The target was alpha-ribazole phosphatase from Bacteroidota.

Target sequence: MEIYLVRHTETVCEKGICYGQADVQIKPNYLSIFESIKNQIPKGAIVYSSSLKRCTILANYISSENYKTDSRLMEMNFGDWELKKWNDISLETMNPWMQDFVNVSVPNGESFIQLHKRVVSFLNDLKQSNSSNPVVIITHAGVIRSVLCQIYNLPLQDAFQYKVDFGEVKKIKL

Starting binder sequence: MTEQEKKDWLELFKFARKYLKKVEDEYSSSSMNREVAEKLAKEIADEARKKGITVNDITFKMLIIFVLIYFLLRYQ

Here is the predicted structure of the unmutated complex.
Amino acid sequence: MEIYLVRHTETVCEKGICYGQADVQIKPNYLSIFESIKNQIPKGAIVYSSSLKRCTILANYISSENYKTDSRLMEMNFGDWELKKWNDISLETMNPWMQDFVNVSVPNGESFIQLHKRVVSFLNDLKQSNSSNPVVIITHAGVIRSVLCQIYNLPLQDAFQYKVDFGEVKKIKL
Amino acid sequence: MTEQEKKDWLELFKFARKYLKKVEDEYSSSSMNREVAEKLAKEIADEARKKGITVNDITFKMLIIFVLIYFLLRYQ
Repeated sequence: MEIYLVRHTETVCEKGICYGQADVQIKPNYLSIFESIKNQIPKGAIVYSSSLKRCTILANYISSENYKTDSRLMEMNFGDWELKKWNDISLETMNPWMQDFVNVSVPNGESFIQLHKRVVSFLNDLKQSNSSNPVVIITHAGVIRSVLCQIYNLPLQDAFQYKVDFGEVKKIKL
Repeated sequence: MTEQEKKDWLELFKFARKYLKKVEDEYSSSSMNREVAEKLAKEIADEARKKGITVNDITFKMLIIFVLIYFLLRYQ
């Protein structure tokens, strides 16, 4: 199965702001970037999107409203850290997560292994559909890193070696 | 991690976050990768040792990951 992983375009958030499932908007003047992304997507592809608006706006553009949302494709839930400056999160609060970001949850949020489990659940359902059509997944950096770890058998603690740029299209095989 | 390694990590983490805040404008997410992060982590470790902070193999690996997180999550 041929899969195209797409990260949403740049958001309006200032650099250094933590967000995951906070429903932030993309920067204006996105149409040329959206057209470039659309030109990298095969026609007749089945389009799935994160339910967050920064993804669905792109999904709507490239699929002409013919896409499916799935909440398993949402970014990591950063819980109490959402919309705070990373540098304002106390060392005491952040330290347990920094010791083991894979297994330790953000306060009132997720751990990376919890995100990975819901992403693998989605990939298993997608694999069982046995689609002969290409699949497009419009999602977030953390989800893309999770998929790449699964496909390439990389330990989750090494996920940040995958660079995932805004608006990047990455072709993989499932 | 031993309890001593957890204490050593917390001290290094505090130092590293302060250090990265001073130098962050010298880096961008486009220039950040594993190799750049390892070089920067080595610089931080060398400066931390001058301040009497313990850096071993385990806490150094964690420091590299923190450098990557610091720069790559800032551009999310």

All structures and binding outcomes here came from computation, not from experimental measurement.

## Mutant 1

The starting minibinder, the initial parent sequence, received K21->R/L73->R/Q76->R. K21 had grazed target N87, L73 had rested against target W86 and F160, and Q76 had made a backbone hydrogen bond to target Y19. Predicted affinity fell sharply, and the substitutions were dropped. No reliable binding mode emerged. Placing a charge among aromatic rings at position 73 may have been costly, although its effect was not isolated.

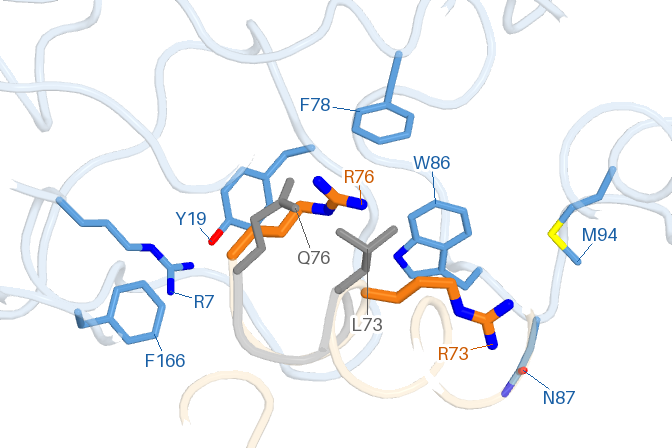
Q76->R and L73->R near target Y19, F78 and W86, with old side chains in gray, new ones in orange and target residues in blue. Only one of the repeated predictions is pictured each time, with dashes for its possible hydrogen bonds; the description keeps to bonds found in a majority of the models.

## Mutant 2

In K6->I/L72->W/R74->L, K6 had been marginally in contact with target Q99, and L72 with target R145 and F160, while R74 had formed a backbone-to-backbone hydrogen bond with target G16. The mutant ranked lower and was discarded. W72 hydrogen-bonded to target E75 and reached target F78, G142 and F160. L74 met target K15 without the G16 bond, and I6 remained peripheral. Binder L73 lost target F160, suggesting that the bulky indole crowded its neighbour.

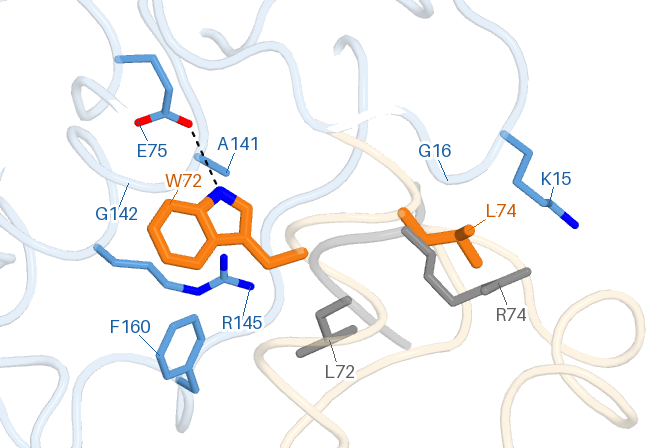
L72->W and R74->L with target K15, G16, E75 and F160.

## Mutant 3

E24->N/L73->H/Q76->E altered a residue at the edge of target N87, the leucine against target W86 and F160, and the terminal residue bonded to target Y19. The combination was predicted to be strongly deleterious and was not kept. N24 had no stable partner, H73 and E76 only brushed the target, and binder R74 lost its bond to target G16. Polar histidine probably suited the aromatic surface less well than leucine.

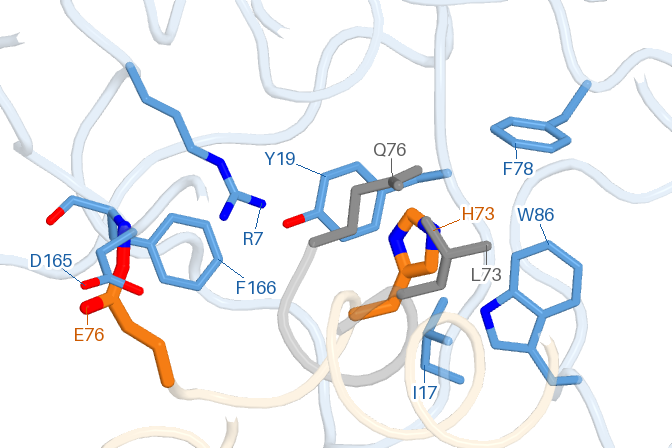
Q76->E and L73->H near target R7, Y19 and W86, with the old binder overlaid on the new pose.

## Mutant 4

Before L10->F/L73->M/R74->L, L10 in helix 1 had contacted target N95; in helix 3, L73 had met target W86 and F160, and R74 target G16. Predicted affinity increased, and this mutant became the parent sequence. F10 spread across target L91, E92 and N95. M73 lay against target W86, and L74 met target K15 while preserving the G16 bond, which needs only backbone atoms. Broader nonpolar coverage plausibly helped, but no single substitution could be credited.

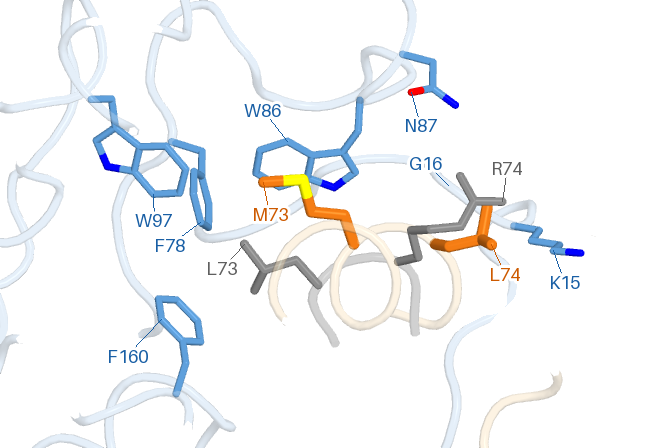
L73->M and R74->L with target K15, G16, W86 and F160.

## Mutant 5

F10->R/D25->E replaced the ring covering target L91, E92 and N95 and lengthened an acid paired with target K15. A large decrease in predicted affinity left the parent sequence in place. R10 formed a salt bridge with target E92, and E25 kept the K15 pairing, but binder W9, F13 and K14 each lost a contact. An exposed ion pair, competing with water, apparently could not replace aromatic packing.

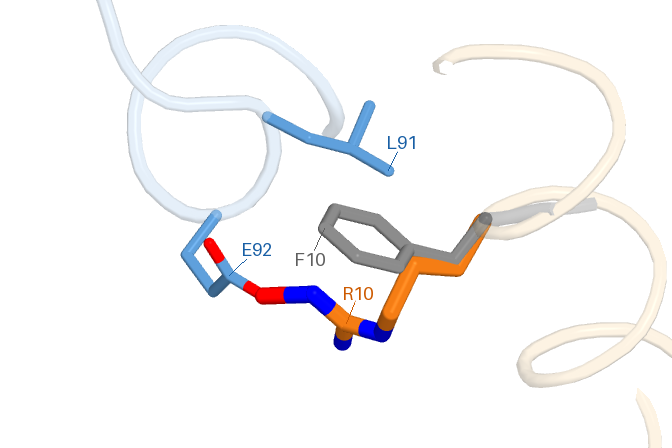
F10->R beside target L91 and E92, with the old binder overlaid on the new pose.

## Mutant 6

R17->M/K21->T/M73->E came next. R17 had hydrogen-bonded to the backbone of target I89 and leaned on target L91, K21 had skimmed target N87, and M73 had contacted target W86. The mutant ranked far lower and was set aside. The binder shifted: M17 met target W86 and N87, T21 bonded to target N87, and the E73 backbone bonded to target R145. A carboxylate at 73 was probably too costly to bury against tryptophan.

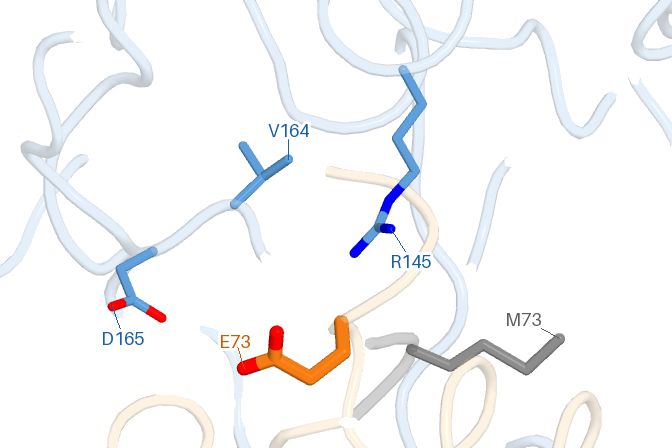
M73->E near target R145, V164 and D165, with the old binder overlaid on the new pose.

## Mutant 7

S29->A/M62->L changed a loop serine just within reach of target K163 and a helix 3 methionine against target Q99. The pair was predicted to be beneficial and was carried forward in the new parent sequence. Both positions kept their partners. Elsewhere, binder I69 gained target F101, M73 gained target F160, and the L74 backbone bonded to target W86, while Y70 lost target N87. Helix 3 may have seated better, though the local contacts did not explain why.

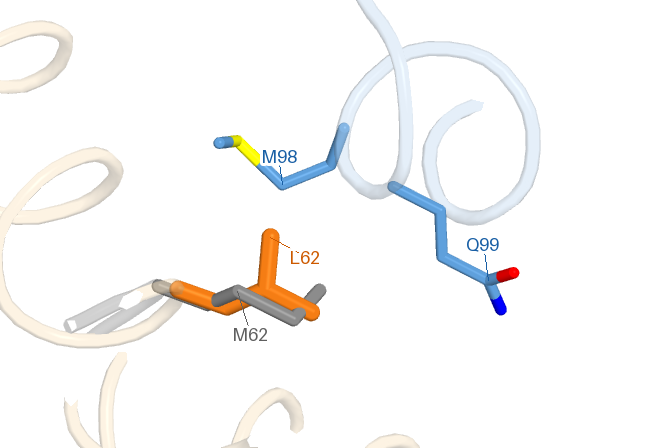
M62->L beside target M98 and Q99.

## Mutant 8

A16->G/Y19->W involved helix 1 residues with no persistent contact with the target. Predicted affinity decreased, so neither was retained. The new residues also stayed off the interface, yet binder I69 lost target F101 and M73 lost target W97. The effect was presumably indirect, perhaps because glycine tends to destabilize helices.

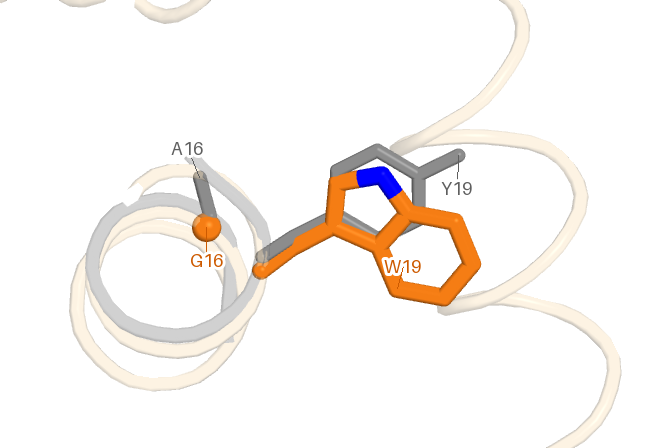
A16->G and Y19->W, with no target residue close enough to be drawn.

## Mutant 9

R17->M/A29->V removed the arginine that engaged target I89 and L91 and enlarged the alanine bordering target K163. The result was predicted to be neutral, and the parent sequence stood. M17 kept the L91 contact without the hydrogen bond, and V29 stayed marginal. That bond thus seemed dispensable, making R17->M an unlikely sole cause of the outcome in mutant 6.

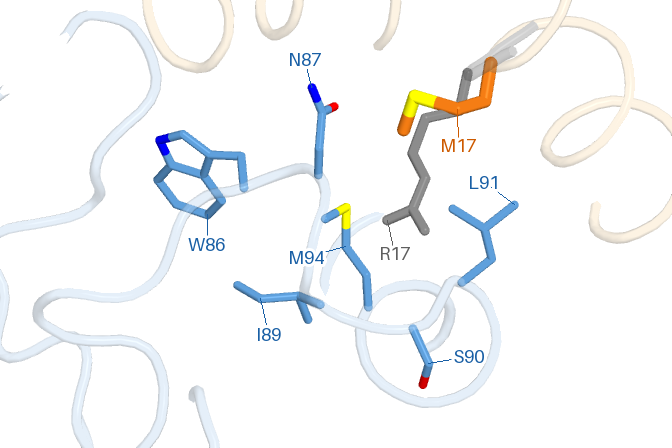
R17->M near target N87, I89 and L91.

## Mutant 10

In F13->M/L72->A, F13 had nestled among target L91, M94, N95 and M98, and L72 had touched target F160. Predicted affinity was essentially unchanged, and the pair was not adopted. M13 retained these partners except M94, and A72 still reached F160. Flexible, nonpolar methionine apparently stood in for the ring, and position 72 seemed to need little bulk.

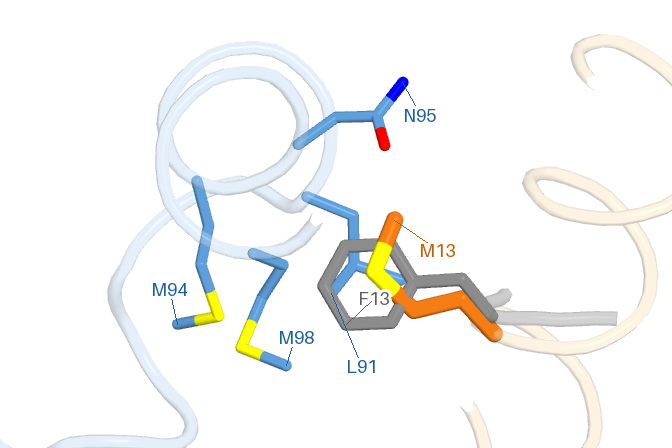
F13->M among target L91, M94, N95 and M98.

## Mutant 11

K21->L/E24->N/L72->I replaced residues at the fringe of target N87 and the leucine against target F160. This mutant ranked lower than the parent sequence, which was retained. L21 stayed peripheral, N24 made no lasting contact, and I72 only grazed target R145 and F160. Since alanine had been tolerated at 72, isoleucine's branching near the backbone may have fitted poorly, although the helix 1 substitutions could also have contributed.

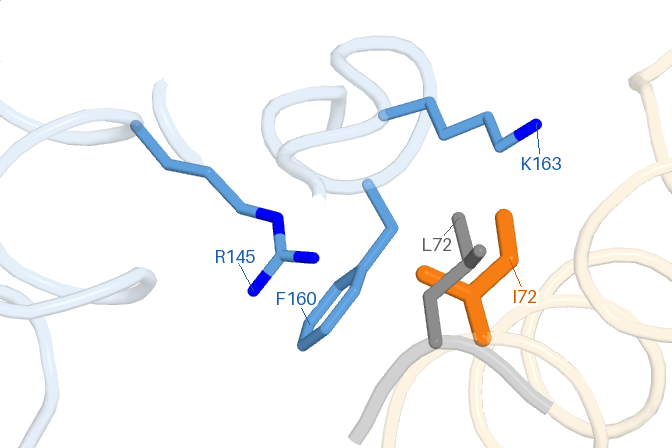
L72->I near target R145, F160 and K163.

## Mutant 12

F13->Y/L68->R added a hydroxyl to the ring among target L91, M94, N95 and M98, and a charge where leucine had met target F160. Predicted affinity fell steeply, and both were rejected. The binder moved, leaving Y13 with only target L91 and R68 at the margin of target F160 and Q161. Either polar group could have disrupted a largely hydrophobic contact.

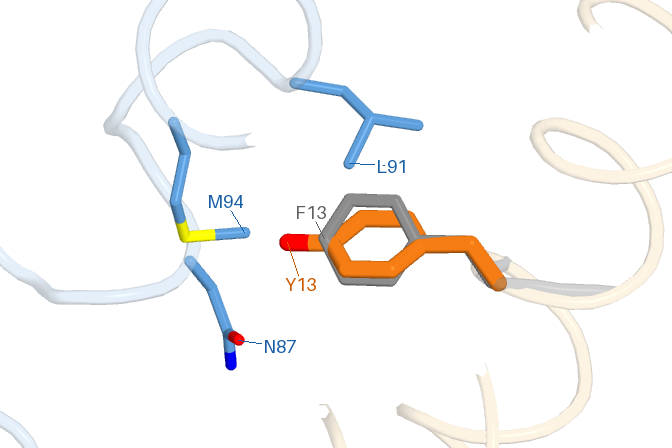
F13->Y near target N87, L91 and M94, with the old binder overlaid on the new pose.

## Mutant 13

Before W9->L/F66->M/L74->Q, W9 had hydrogen-bonded to target N95 and contacted target Q99, F66 had covered target M98, and L74 had lain against target W86, bonding through its backbone. The set was predicted to be highly deleterious and was abandoned. L9 kept Q99 but could not bond to N95, M66 kept M98, and Q74 touched target G16 and W86. Binder F13 lost target L91 and M94, so removing the aromatic rings may have loosened the surrounding cluster.

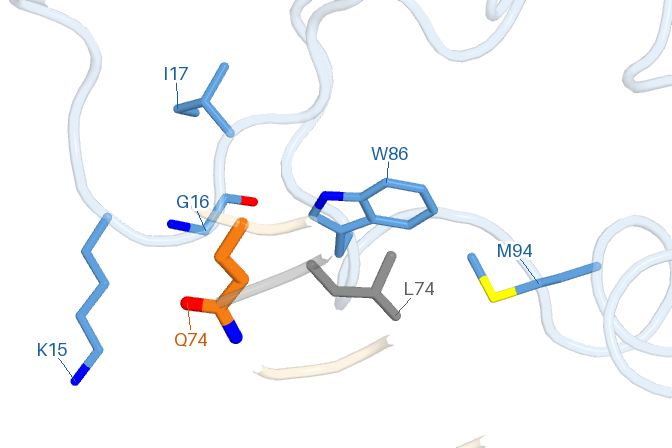
L74->Q near target K15, G16 and W86.

## Mutant 14

I69->L/Y75->K changed the isoleucine spanning target W97, M98, F101 and F160 and the loop tyrosine against target K15. Predicted affinity fell, and the parent sequence was kept. L69 no longer reached F101, and K75 only skirted target K15 and G16. Both a poorer fit at 69 and repulsion between the lysines were plausible causes.

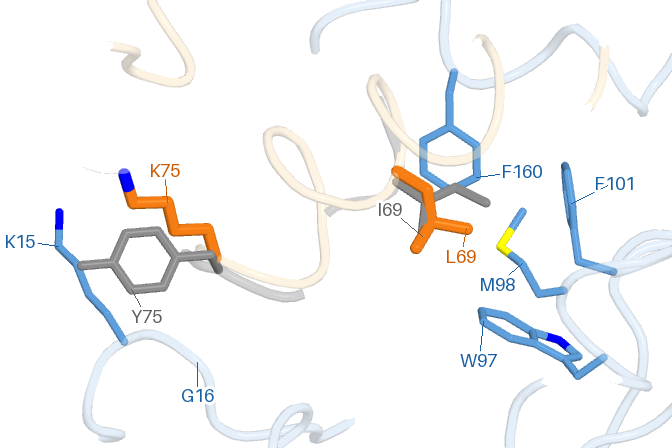
I69->L and Y75->K with target K15, W97, F101 and F160.

## Mutant 15

K14->I/I69->L paired the same substitution in the target's W97, M98, F101 and F160 patch with replacement of a lysine resting on target L91. The mutant ranked much lower and was not kept. I14 maintained the L91 contact, but L69 again missed F101, and binder L68 and M73 lost target F160. The recurrence suggested that isoleucine's shape mattered at 69, although I69->L was never tested alone.

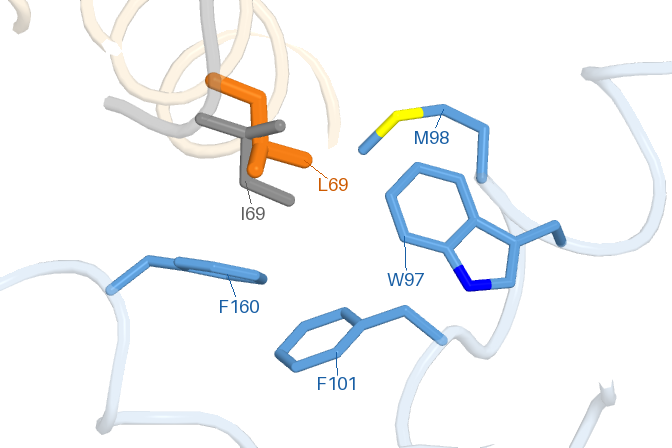
I69->L among target W97, M98, F101 and F160.

## Final design and interface preferences

The best design was mutant 7, carrying L10->F/S29->A/M62->L/L73->M/R74->L. It ranked far higher than the starting binder, with a confidently predicted interface.

Final binder sequence: MTEQEKKDWFELFKFARKYLKKVEDEYSASSMNREVAEKLAKEIADEARKKGITVNDITFKLLIIFVLIYFLMLYQ

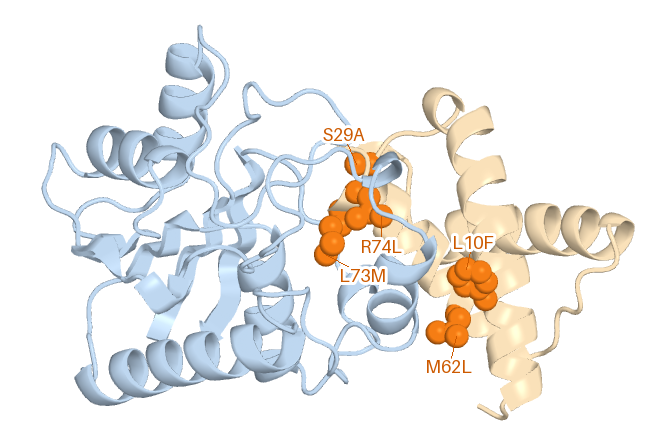
The final complex, with the target in pale blue, the binder in pale orange and side chains differing from the start as orange spheres.

The predictions favored nonpolar coverage of the target's exposed hydrophobic residues. On binder helix 1, they favored W9 bonded to target N95, phenylalanine at 10 over target L91, and phenylalanine or methionine at 13 against target L91 and M98. Position 17 accepted arginine or methionine.

On helix 3, the preferred arrangement placed L62 by target Q99, F66 on target M98, L68 on target F160, and I69 across target W97, M98, F101 and F160. Leucine or alanine suited 72, while M73 lay among target F78, W86, W97 and F160, with L74 beside W86.

Because substitutions always came in groups, individual preferences remained inferences. The predictions disfavored designs with charged or polar replacements at 10, 13, 68 or 73, leucine at 69, tryptophan or isoleucine at 72, lysine at 75, or glycine at 16. New salt bridges and hydrogen bonds did not appear to compensate for lost hydrophobic packing.